Client: The target is a hemerythrin-like domain-containing protein from a Deltaproteobacteria bacterium.

Target sequence: MTSFDALESAHRDIVPRLQMLCDAVRDAGEKDQLVFFDEIRVRIEKAHSVDELLEPFMALSTSAFRGFAMNWESIAILDEVLETSSHISEILARGEETVH

Starting antibody Fv: VH: EVQLVESGGGLVQPGGSLRLSCAASGFTDSLPLIHWVRQAPGKGLEWVAYILTKYGLTSYADSVKGRFTISADTSKNTAYLQMNSLRAEDTAVYYCARPDYDDDDNEMRVYWGQGTLVTVSS VL: DIQMTQSPSSLSASVGDRVTITCRASQSIINRLAWYQQKPGKAPKLLIYSASTLQSGVPSRFSGSRSGTDFTLTISSLQPEDFATYYCQQMRISRWTFGQGTKVEIK

The predicted pose of the binder on its target:
């Protein structure tokens, strides 16, 4: 299975969920959380290559260390984002071809 | 009294479709987060899907992705599981479940329906 | 996804025995673990949530504990009505996972 497109998967699956997260943290009035997650969303949305995913995926994977006090809805959405980005990262690590 | 009631189960041939309903009553808020969990005869519990209704977030187990669709109508306090392309291994009792999460206490209780049986048999 | 490894798969015990069932999570779930009792033909019944908080109406002979990613359900003095299958469940992330179950049979 060589047809996995990590960039397309990030745009299709992660960007919409990050938008939902941004909506939830905005509804909660959490300005610092909104700035942090919206910057990540924009970077993934504008990425043109897998290499451009590395920094935003690292920022997601370490978001728990930021000390944000997130409400339960925001945590549920973030958990789904992290599961998806972790899944893409695992596929890249195991099946990444040196490329084309 | 809080209650979840599943309906819509029955006998169906492989490749067929069914829609399950989960009607919620007695809760003070709308239908915020609903899960479907199934149990094949003699087997353990398997999570199937959830919906977080306010933001439209859905998630599916790999075994059902592409075939099942979870949705909700909050005006009716009802969640749905549309099951297409059914297979024998989808035979199970299907439960809906609703976590009741308290941010202040980090406590989470879960309410379960009584289940509805889906039998997929040729 | 988070895997829950439950043991034993089954056990037989006498009325009055102390029974211990364990679950291990493949990663930290903090205290977000529930224990259920299930009897044939019935939905799972919540016994314990948040690893150690007893659900209302559940007899005090049931208790839960946590050590890191290891979780334990204890029945201090087994009663005839405790014949059932028991499951653990992680609720740390919304993609729920369950232990495979432990069937408790009364001698």
């Amino acid at each position: 299975m060589t047809s996995f497109d990590a960039l397309e998967s990030a745009h299709r699956d992660i960007v919409p969920r990050l938008q939902m997260l941004c909506d939830a943290v905005r509804d909660a009035g959490e300005k610092d959380q909104l700035v942090f997650f919206d910057e990540i969303r924009v970077r993934i949305e504008k990425a043109h290559s897998v290499d451009e995913l590395l920094e935003p995926f690292m920022a997601l994977s370490t978001s728990a260390f930021r000390g944000f006090a997130m409400n339960w809805e925001s945590i549920a959405i973030l958990d789904e984002v992290l599961e998806t980005s972790s899944h893409i990262s695992e596929i890249l690590a195991r099946g990444e071809e040196t490329v084309h | 009294e809080v209650q979840l009631v599943e309906s819509g189960g029955g006998l169906v041939q492989p490749g067929g479709s069914l829609r399950l309903s989960c009607a919620a009553s007695g809760f003070t808020d709308s239908l915020p987060l609903i899960h479907w969990v199934r149990q094949a005869p003699g087997k353990g519990l398997e999570w199937v899907a959830y919906i977080l209704t306010k933001y439209g977030l859905t998630s599916y187990a790999d075994s059902v992705k592409g075939r099942f669709t979870i949705s909700a109508d909050t005006s009716k306090n009802t969640a749905y599981l549309q099951m297409n392309s059914l297979r024998a291994e989808d035979t199970a009792v299907y439960y809906c479940a609703r976590p009741d999460y308290d941010d202040d206490d980090n406590e989470m209780r879960v309410y379960w329906g009584q289940g509805t049986l889906v039998t997929v048999s040729s | 996804d988070i895997q829950m490894t439950q043991s034993p798969s089954s056990l037989s015990a006498s009325v009055g025995d102390r029974v211990t069932i364990t679950c291990r999570a493949s990663q930290s779930i903090i205290n977000r673990l529930a224990w259920y009792q299930q009897k044939p033909g019935k939905a799972p019944k919540l016994l314990i949530y948040s690893a150690s908080t007893l659900q209302s109406g559940v007899p005090s002979r049931f208790s839960g504990s946590r050590s890191g990613t290891d979780f334990t359900l204890t029945i201090s003095s087994l009663q005839p009505e405790d014949f059932a299958t028991y499951y653990c469940q992680q609720m740390r992330i919304s993609r729920w996972t369950f232990g495979q179950g432990t069937k408790v049979e009364i001698k």

Consultant: All structures and binding outcomes here are computed predictions, not measurements.

Client: Take H:Y101F + H:E107I in CDR-H3, numbering each chain sequentially, with H: for heavy, L: for light and target residues unprefixed. H:Y101 rests on W72; H:E107 has no lasting contact. Is predicted binding better, worse or the same?

Consultant: Better, so this becomes the working design. H:F101 stays on W72, H:I107 makes no steady contact, and H:D105 now touches W72 and hydrogen-bonds to its backbone. Shedding a hydroxyl and a negative charge may suit this tryptophan and its acidic surroundings.

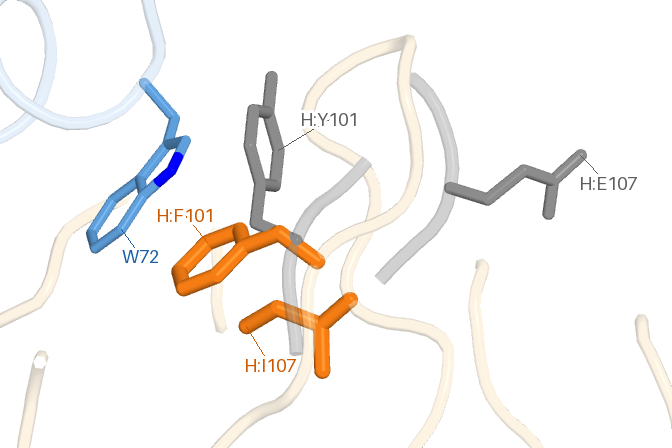
H:Y101F + H:E107I near W72, with old side chains gray, new ones orange and target residues blue. The close-ups each come from a single predicted structure, whose polar contacts are dashed; the text goes by what most predictions agree on, which may be fewer bonds.

Client: Next is H:L33H + H:R109G. H:L33, in CDR-H1, lies against W72; H:R109, in CDR-H3, has no regular contact. True or false: predicted binding falls below the working design's.

Consultant: False; it improves, and both swaps carry forward. H:H33 still meets W72, and H:D105 reaches N71, although H:Y50 and H:S59 lose hydrogen bonds to E80. Histidine's ring may suit tryptophan, but the glycine could also contribute.

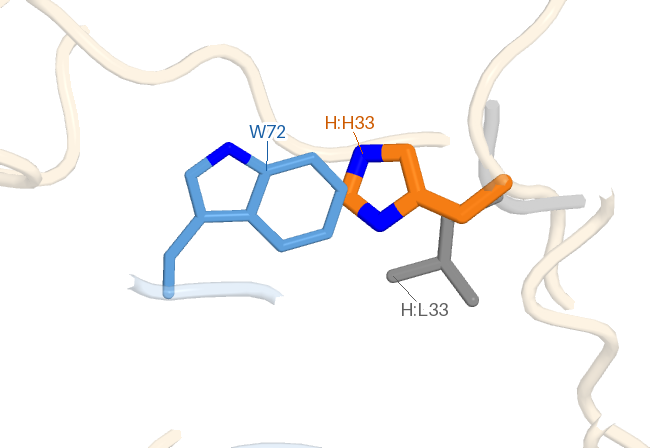
H:L33H beside W72.

Client: In CDR-H2, H:L52 nestles against W72, E73 and I77, while H:G56 grazes M20. Does H:L52R + H:G56P enhance predicted binding?

Consultant: No, it is greatly diminished, and no reliable complex emerges. Arginine may fit this largely nonpolar spot poorly, and proline may distort the loop.

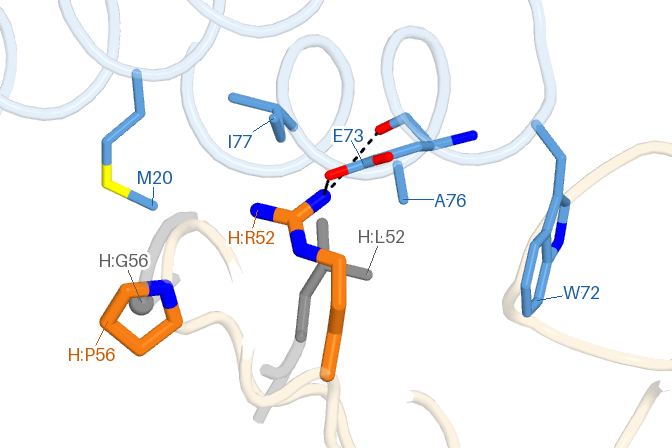
H:L52R + H:G56P with M20, W72, E73, A76 and I77.

Client: H:S59, in CDR-H2, brushes E80, and H:F101 leans on W72. Which should bind more strongly, H:S59R + H:F101S or the working design?

Consultant: The working design is predicted to, by far. The mutant has no trustworthy placement. Serine probably leaves W72 underpacked, and arginine may crowd the interface despite complementing E80's charge.

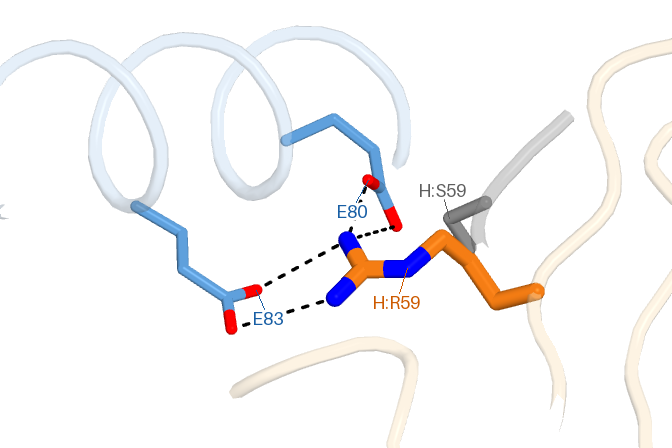
H:S59R near E80 and E83.

Client: H:H33 touches W72; H:D105 touches N71 and W72 and bonds to the latter's backbone. Which way does predicted affinity move with H:H33L + H:D105G?

Consultant: Downward. H:L33 keeps its contact, but H:G105 only skims W72, and the salt bridge from L:R95 to E80 disappears. Losing aspartate's backbone bond is a plausible cause, though the swaps aren't separated.

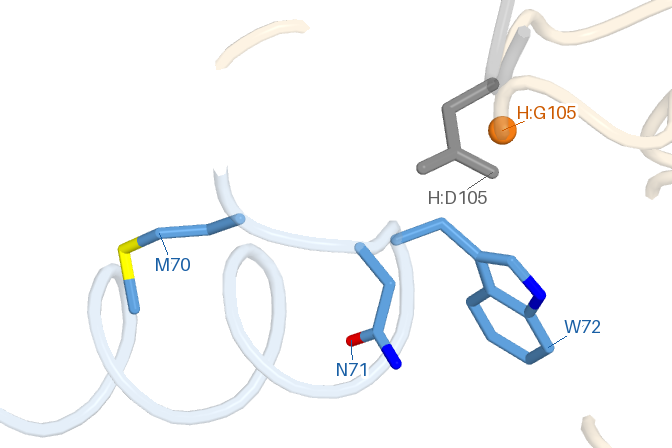
H:D105G with M70, N71 and W72.

Client: H:F101 sits on W72, and L:S94, in CDR-L3, scarcely reaches A76. Would H:F101L + L:S94I bind more weakly or more strongly?

Consultant: Probably neither; the predictions are roughly equal, and the working design stays. H:L101 holds W72, L:I94 settles against A76, and H:S59 bonds to E80. Leucine seems an adequate nonpolar substitute, unless the swaps offset each other.

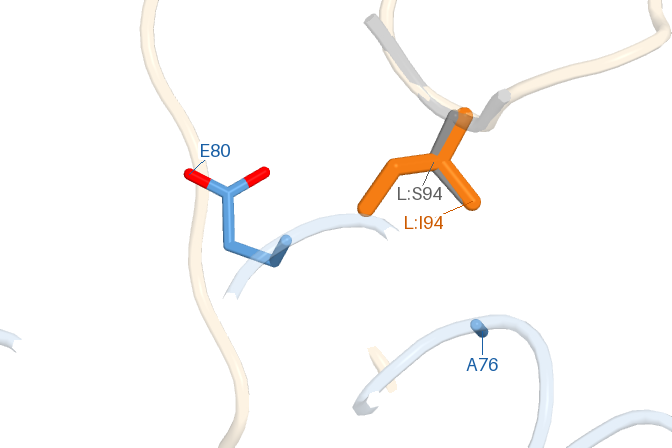
L:S94I near A76 and E80.

Client: H:L57, in CDR-H2, spans R17, M20, I77 and E80; L:I93, in CDR-L3, touches D79. Is H:L57V + L:I93V predicted to be better, worse or the same?

Consultant: Much worse. L:V93 retains D79, but H:V57 keeps only I77 and E80. The backbone hydrogen bonds involving R17 and W72 also go. Valine at H:57 is probably too short to bridge these helical residues.

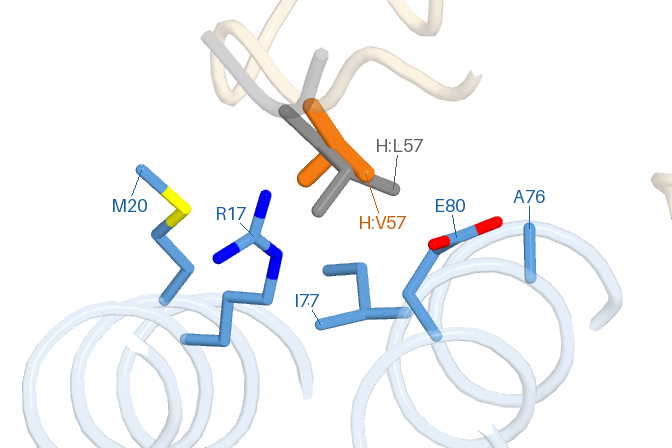
H:L57V among R17, M20, A76, I77 and E80.

Client: Nearby H:Y55 covers D23, A24, D27, E73 and I77, hydrogen-bonding to D27. H:L57 reaches R17, M20, I77 and E80. True or false: H:Y55T + H:L57A weakens predicted binding.

Consultant: True, greatly. No dependable pose is found. Shrinking both side chains presumably strips away much of the buried surface.

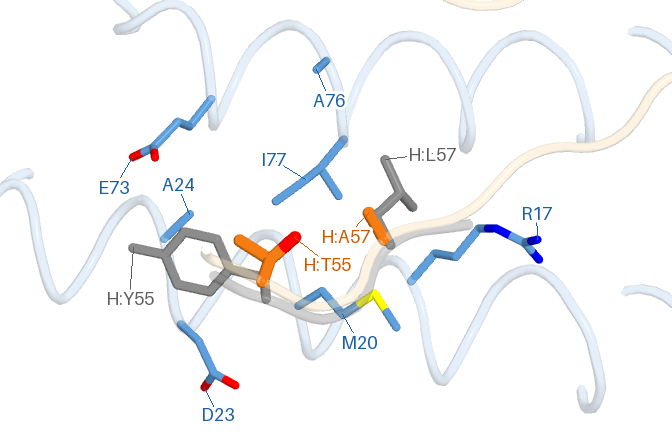
H:Y55T + H:L57A laid onto the earlier pose, with R17, M20, D23, A24, E73, A76 and I77.

Client: H:L52 contacts W72, E73 and I77; H:S59 lightly touches E80. Is predicted binding enhanced by H:L52R + H:S59R?

Consultant: No, it drops sharply, with no convincing arrangement of the complex. Nearby acids apparently cannot compensate for fitting in two long, charged side chains.

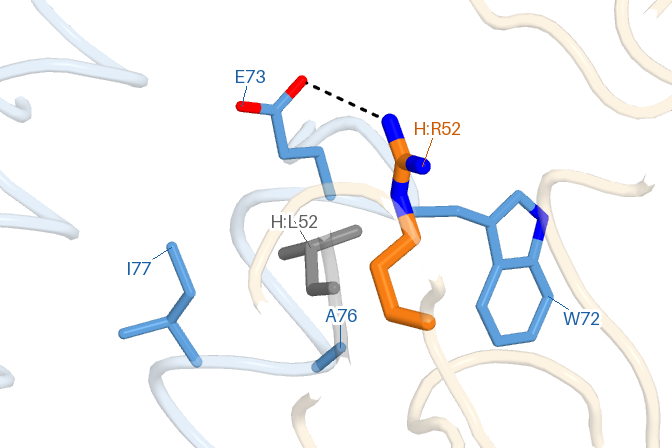
H:L52R with W72, E73, A76 and I77.

Client: How does H:L52A + H:F101L rank against the working design? Both old residues touch W72, and H:L52 also meets E73 and I77.

Consultant: The working design appears far stronger in the predictions. Neither new residue holds a contact, and L:R92 loses its salt bridge to D79. Since H:F101L was tolerated with another partner, lost bulk at H:52 is the likelier cause.

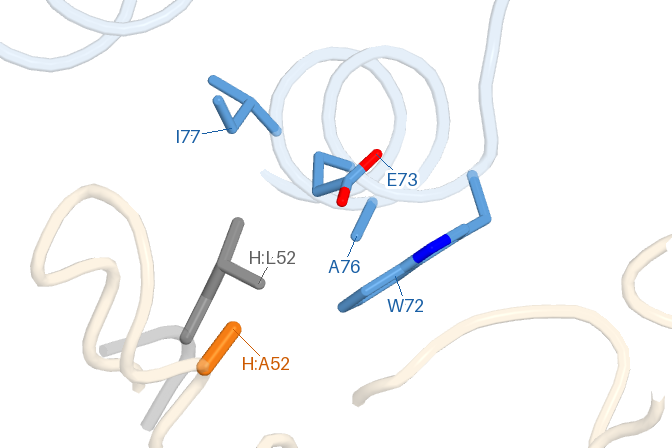
H:L52A with W72, E73, A76 and I77.

Client: H:T58, in CDR-H2, bonds to R17 through its backbone. L:R95, in CDR-L3, forms a salt bridge with E80 and touches E83. Where does H:T58S + L:R95H take predicted affinity?

Consultant: Downward. H:S58 merely brushes R17 and E80, while L:H95 offers E80 a hydrogen bond. Shorter and mostly neutral, histidine probably serves these acids less well, though the lost R17 bond may matter too.

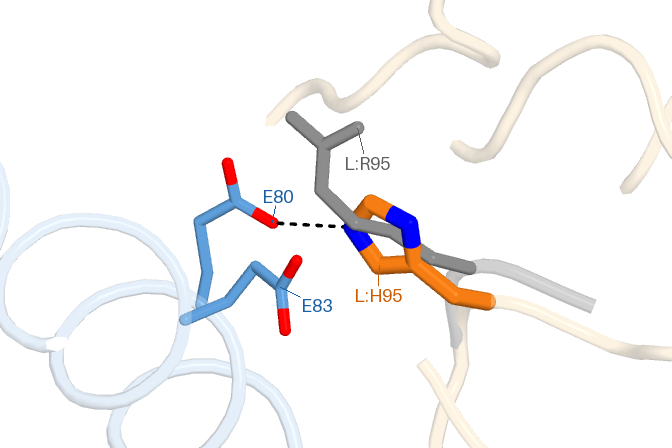
L:R95H near E80 and E83.

Client: L:R32, in CDR-L1, has no stable contact, and L:S94 just grazes A76. Would L:R32T + L:S94D bind more weakly or more strongly?

Consultant: Stronger, the prediction suggests, making this the working design. L:T32 has no steady contact, while L:D94 lies against A76, D79 and E80. H:Y55 gains M20, H:L57 gains A76, and H:S59 bonds to E80. Closer packing may help, but the contacts don't explain why aspartate is tolerated beside two acids.

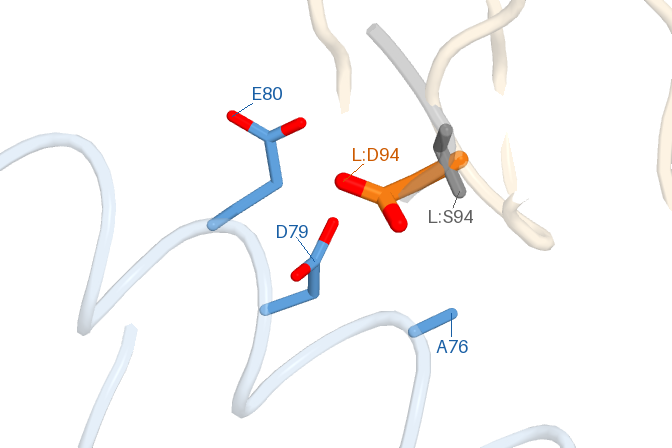
L:S94D with A76, D79 and E80.

Client: H:Y55 now covers M20, D23, A24, D27, E73 and I77, still bonding to D27; L:D94 meets A76, D79 and E80. Is H:Y55L + L:D94P predicted to be better, worse or the same?

Consultant: Far worse, without a credible binding geometry. Leucine lacks tyrosine's broad ring and hydroxyl, and proline may strain CDR-L3; either could be responsible.

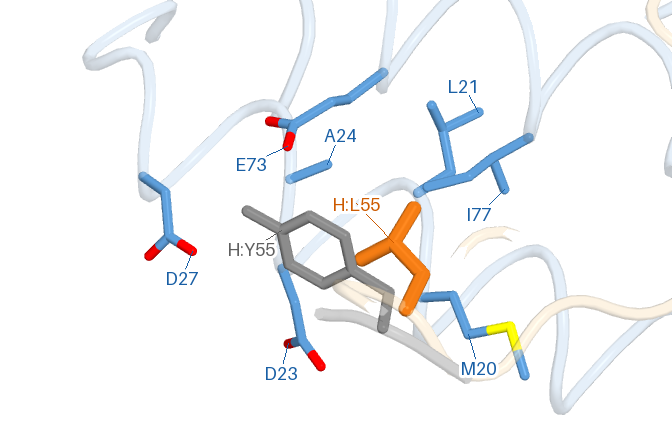
H:Y55L laid onto the earlier pose, with M20, L21, D23, A24, D27, E73 and I77.

Client: H:L52 and H:F101 both meet W72, the leucine also touching E73 and I77. True or false: H:L52R + H:F101V lowers predicted binding.

Consultant: True, by a wide margin, and the placement is unreliable. Every mutant containing H:L52R has fared this way, which casts suspicion on arginine, although it never appears alone.

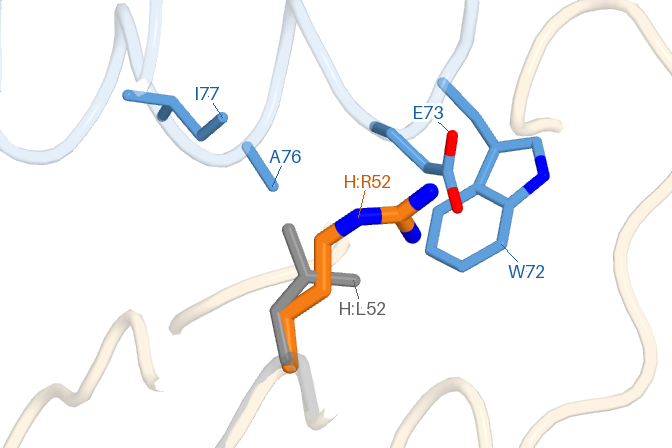
H:L52R laid onto the earlier pose, with W72, E73, A76 and I77.

Client: H:H33 touches W72, and L:D94 contacts A76, D79 and E80. Does reverting both, H:H33L + L:D94S, enhance predicted binding?

Consultant: No, it is diminished. H:L33 keeps W72, but L:S94 hardly reaches A76. H:L57 loses A76 and L:R92 its salt bridge to E83, though some earlier contacts return. This fits histidine, aspartate or both being useful.

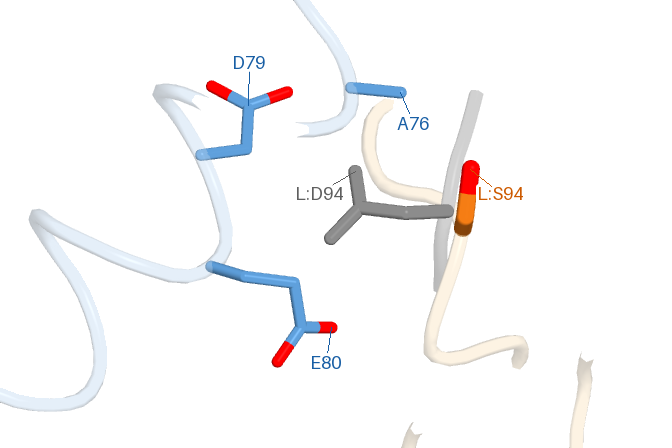
L:D94S with A76, D79 and E80.

Client: H:F101 rests on W72; L:R95 pairs with E80 and touches E83. Which ranks higher, H:F101S + L:R95Q or the working design?

Consultant: The working design is predicted to bind much more strongly. H:S101 only skims W72, and L:Q95 only brushes E83. Losing nonpolar cover and a salt bridge together probably loosens two parts of the interface.

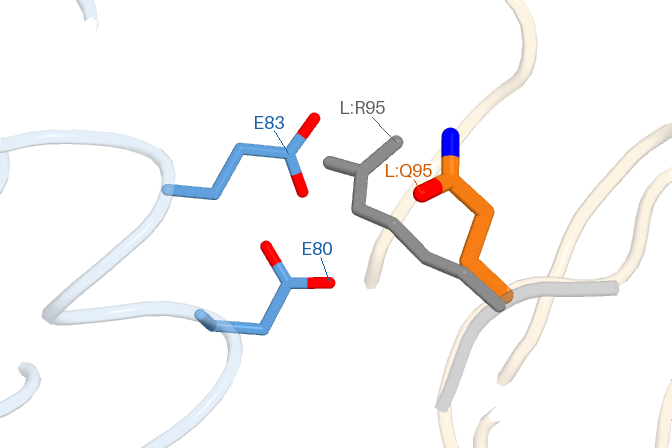
L:R95Q near E80 and E83.

Client: H:L57 spans R17, M20, A76, I77 and E80. H:D105 touches N71 and W72, bonding to the latter's backbone. Which way does predicted affinity go with H:L57E + H:D105Y?

Consultant: Steeply downward, with no well-defined complex. Glutamate would put a charge against nonpolar residues and near E80, while tyrosine may be too bulky to preserve the backbone bond.

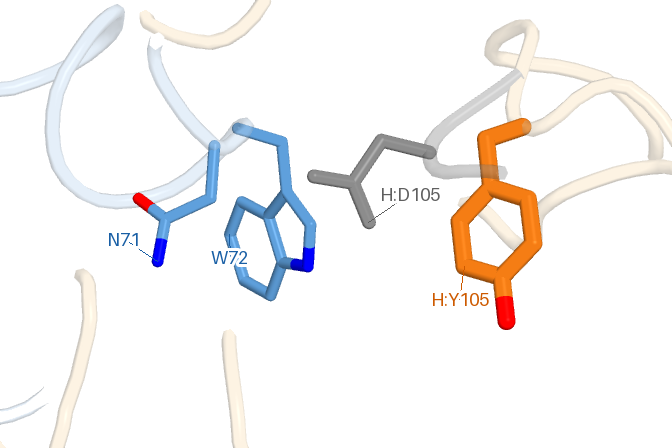
H:D105Y laid onto the earlier pose, with N71 and W72.

Client: Which design is best overall?

Consultant: The one carrying H:L33H + H:Y101F + H:E107I + H:R109G + L:R32T + L:S94D. It is predicted to bind far better than the start, with a confidently modelled interface.

Final sequence: VH: EVQLVESGGGLVQPGGSLRLSCAASGFTDSLPHIHWVRQAPGKGLEWVAYILTKYGLTSYADSVKGRFTISADTSKNTAYLQMNSLRAEDTAVYYCARPDFDDDDNIMGVYWGQGTLVTVSS VL: DIQMTQSPSSLSASVGDRVTITCRASQSIINTLAWYQQKPGKAPKLLIYSASTLQSGVPSRFSGSRSGTDFTLTISSLQPEDFATYYCQQMRIDRWTFGQGTKVEIK

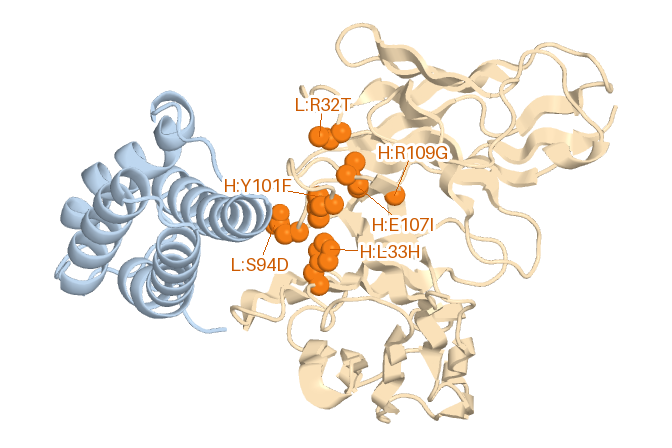
The final complex, with the target pale blue, the binder pale orange and changed side chains as orange spheres.

Client: What does this target want from a binder?

Consultant: The predictions favor substantial CDR-H2 side chains against its helices: leucine at H:52 and H:57, and tyrosine at H:55, whose hydroxyl can bond to D27. Around W72, they favor histidine at H:33, phenylalanine or possibly leucine at H:101, and aspartate at H:105 for the backbone bond. The acids D79, E80 and E83 suit arginines at L:92 and L:95, yet accommodate aspartate at L:94.

They disfavor shrinking or charging those CDR-H2 residues, small side chains at H:101, replacing L:R95, arginine at H:59, and proline at H:56 or L:94. Because every swap came with a partner, these single-position preferences remain inferences.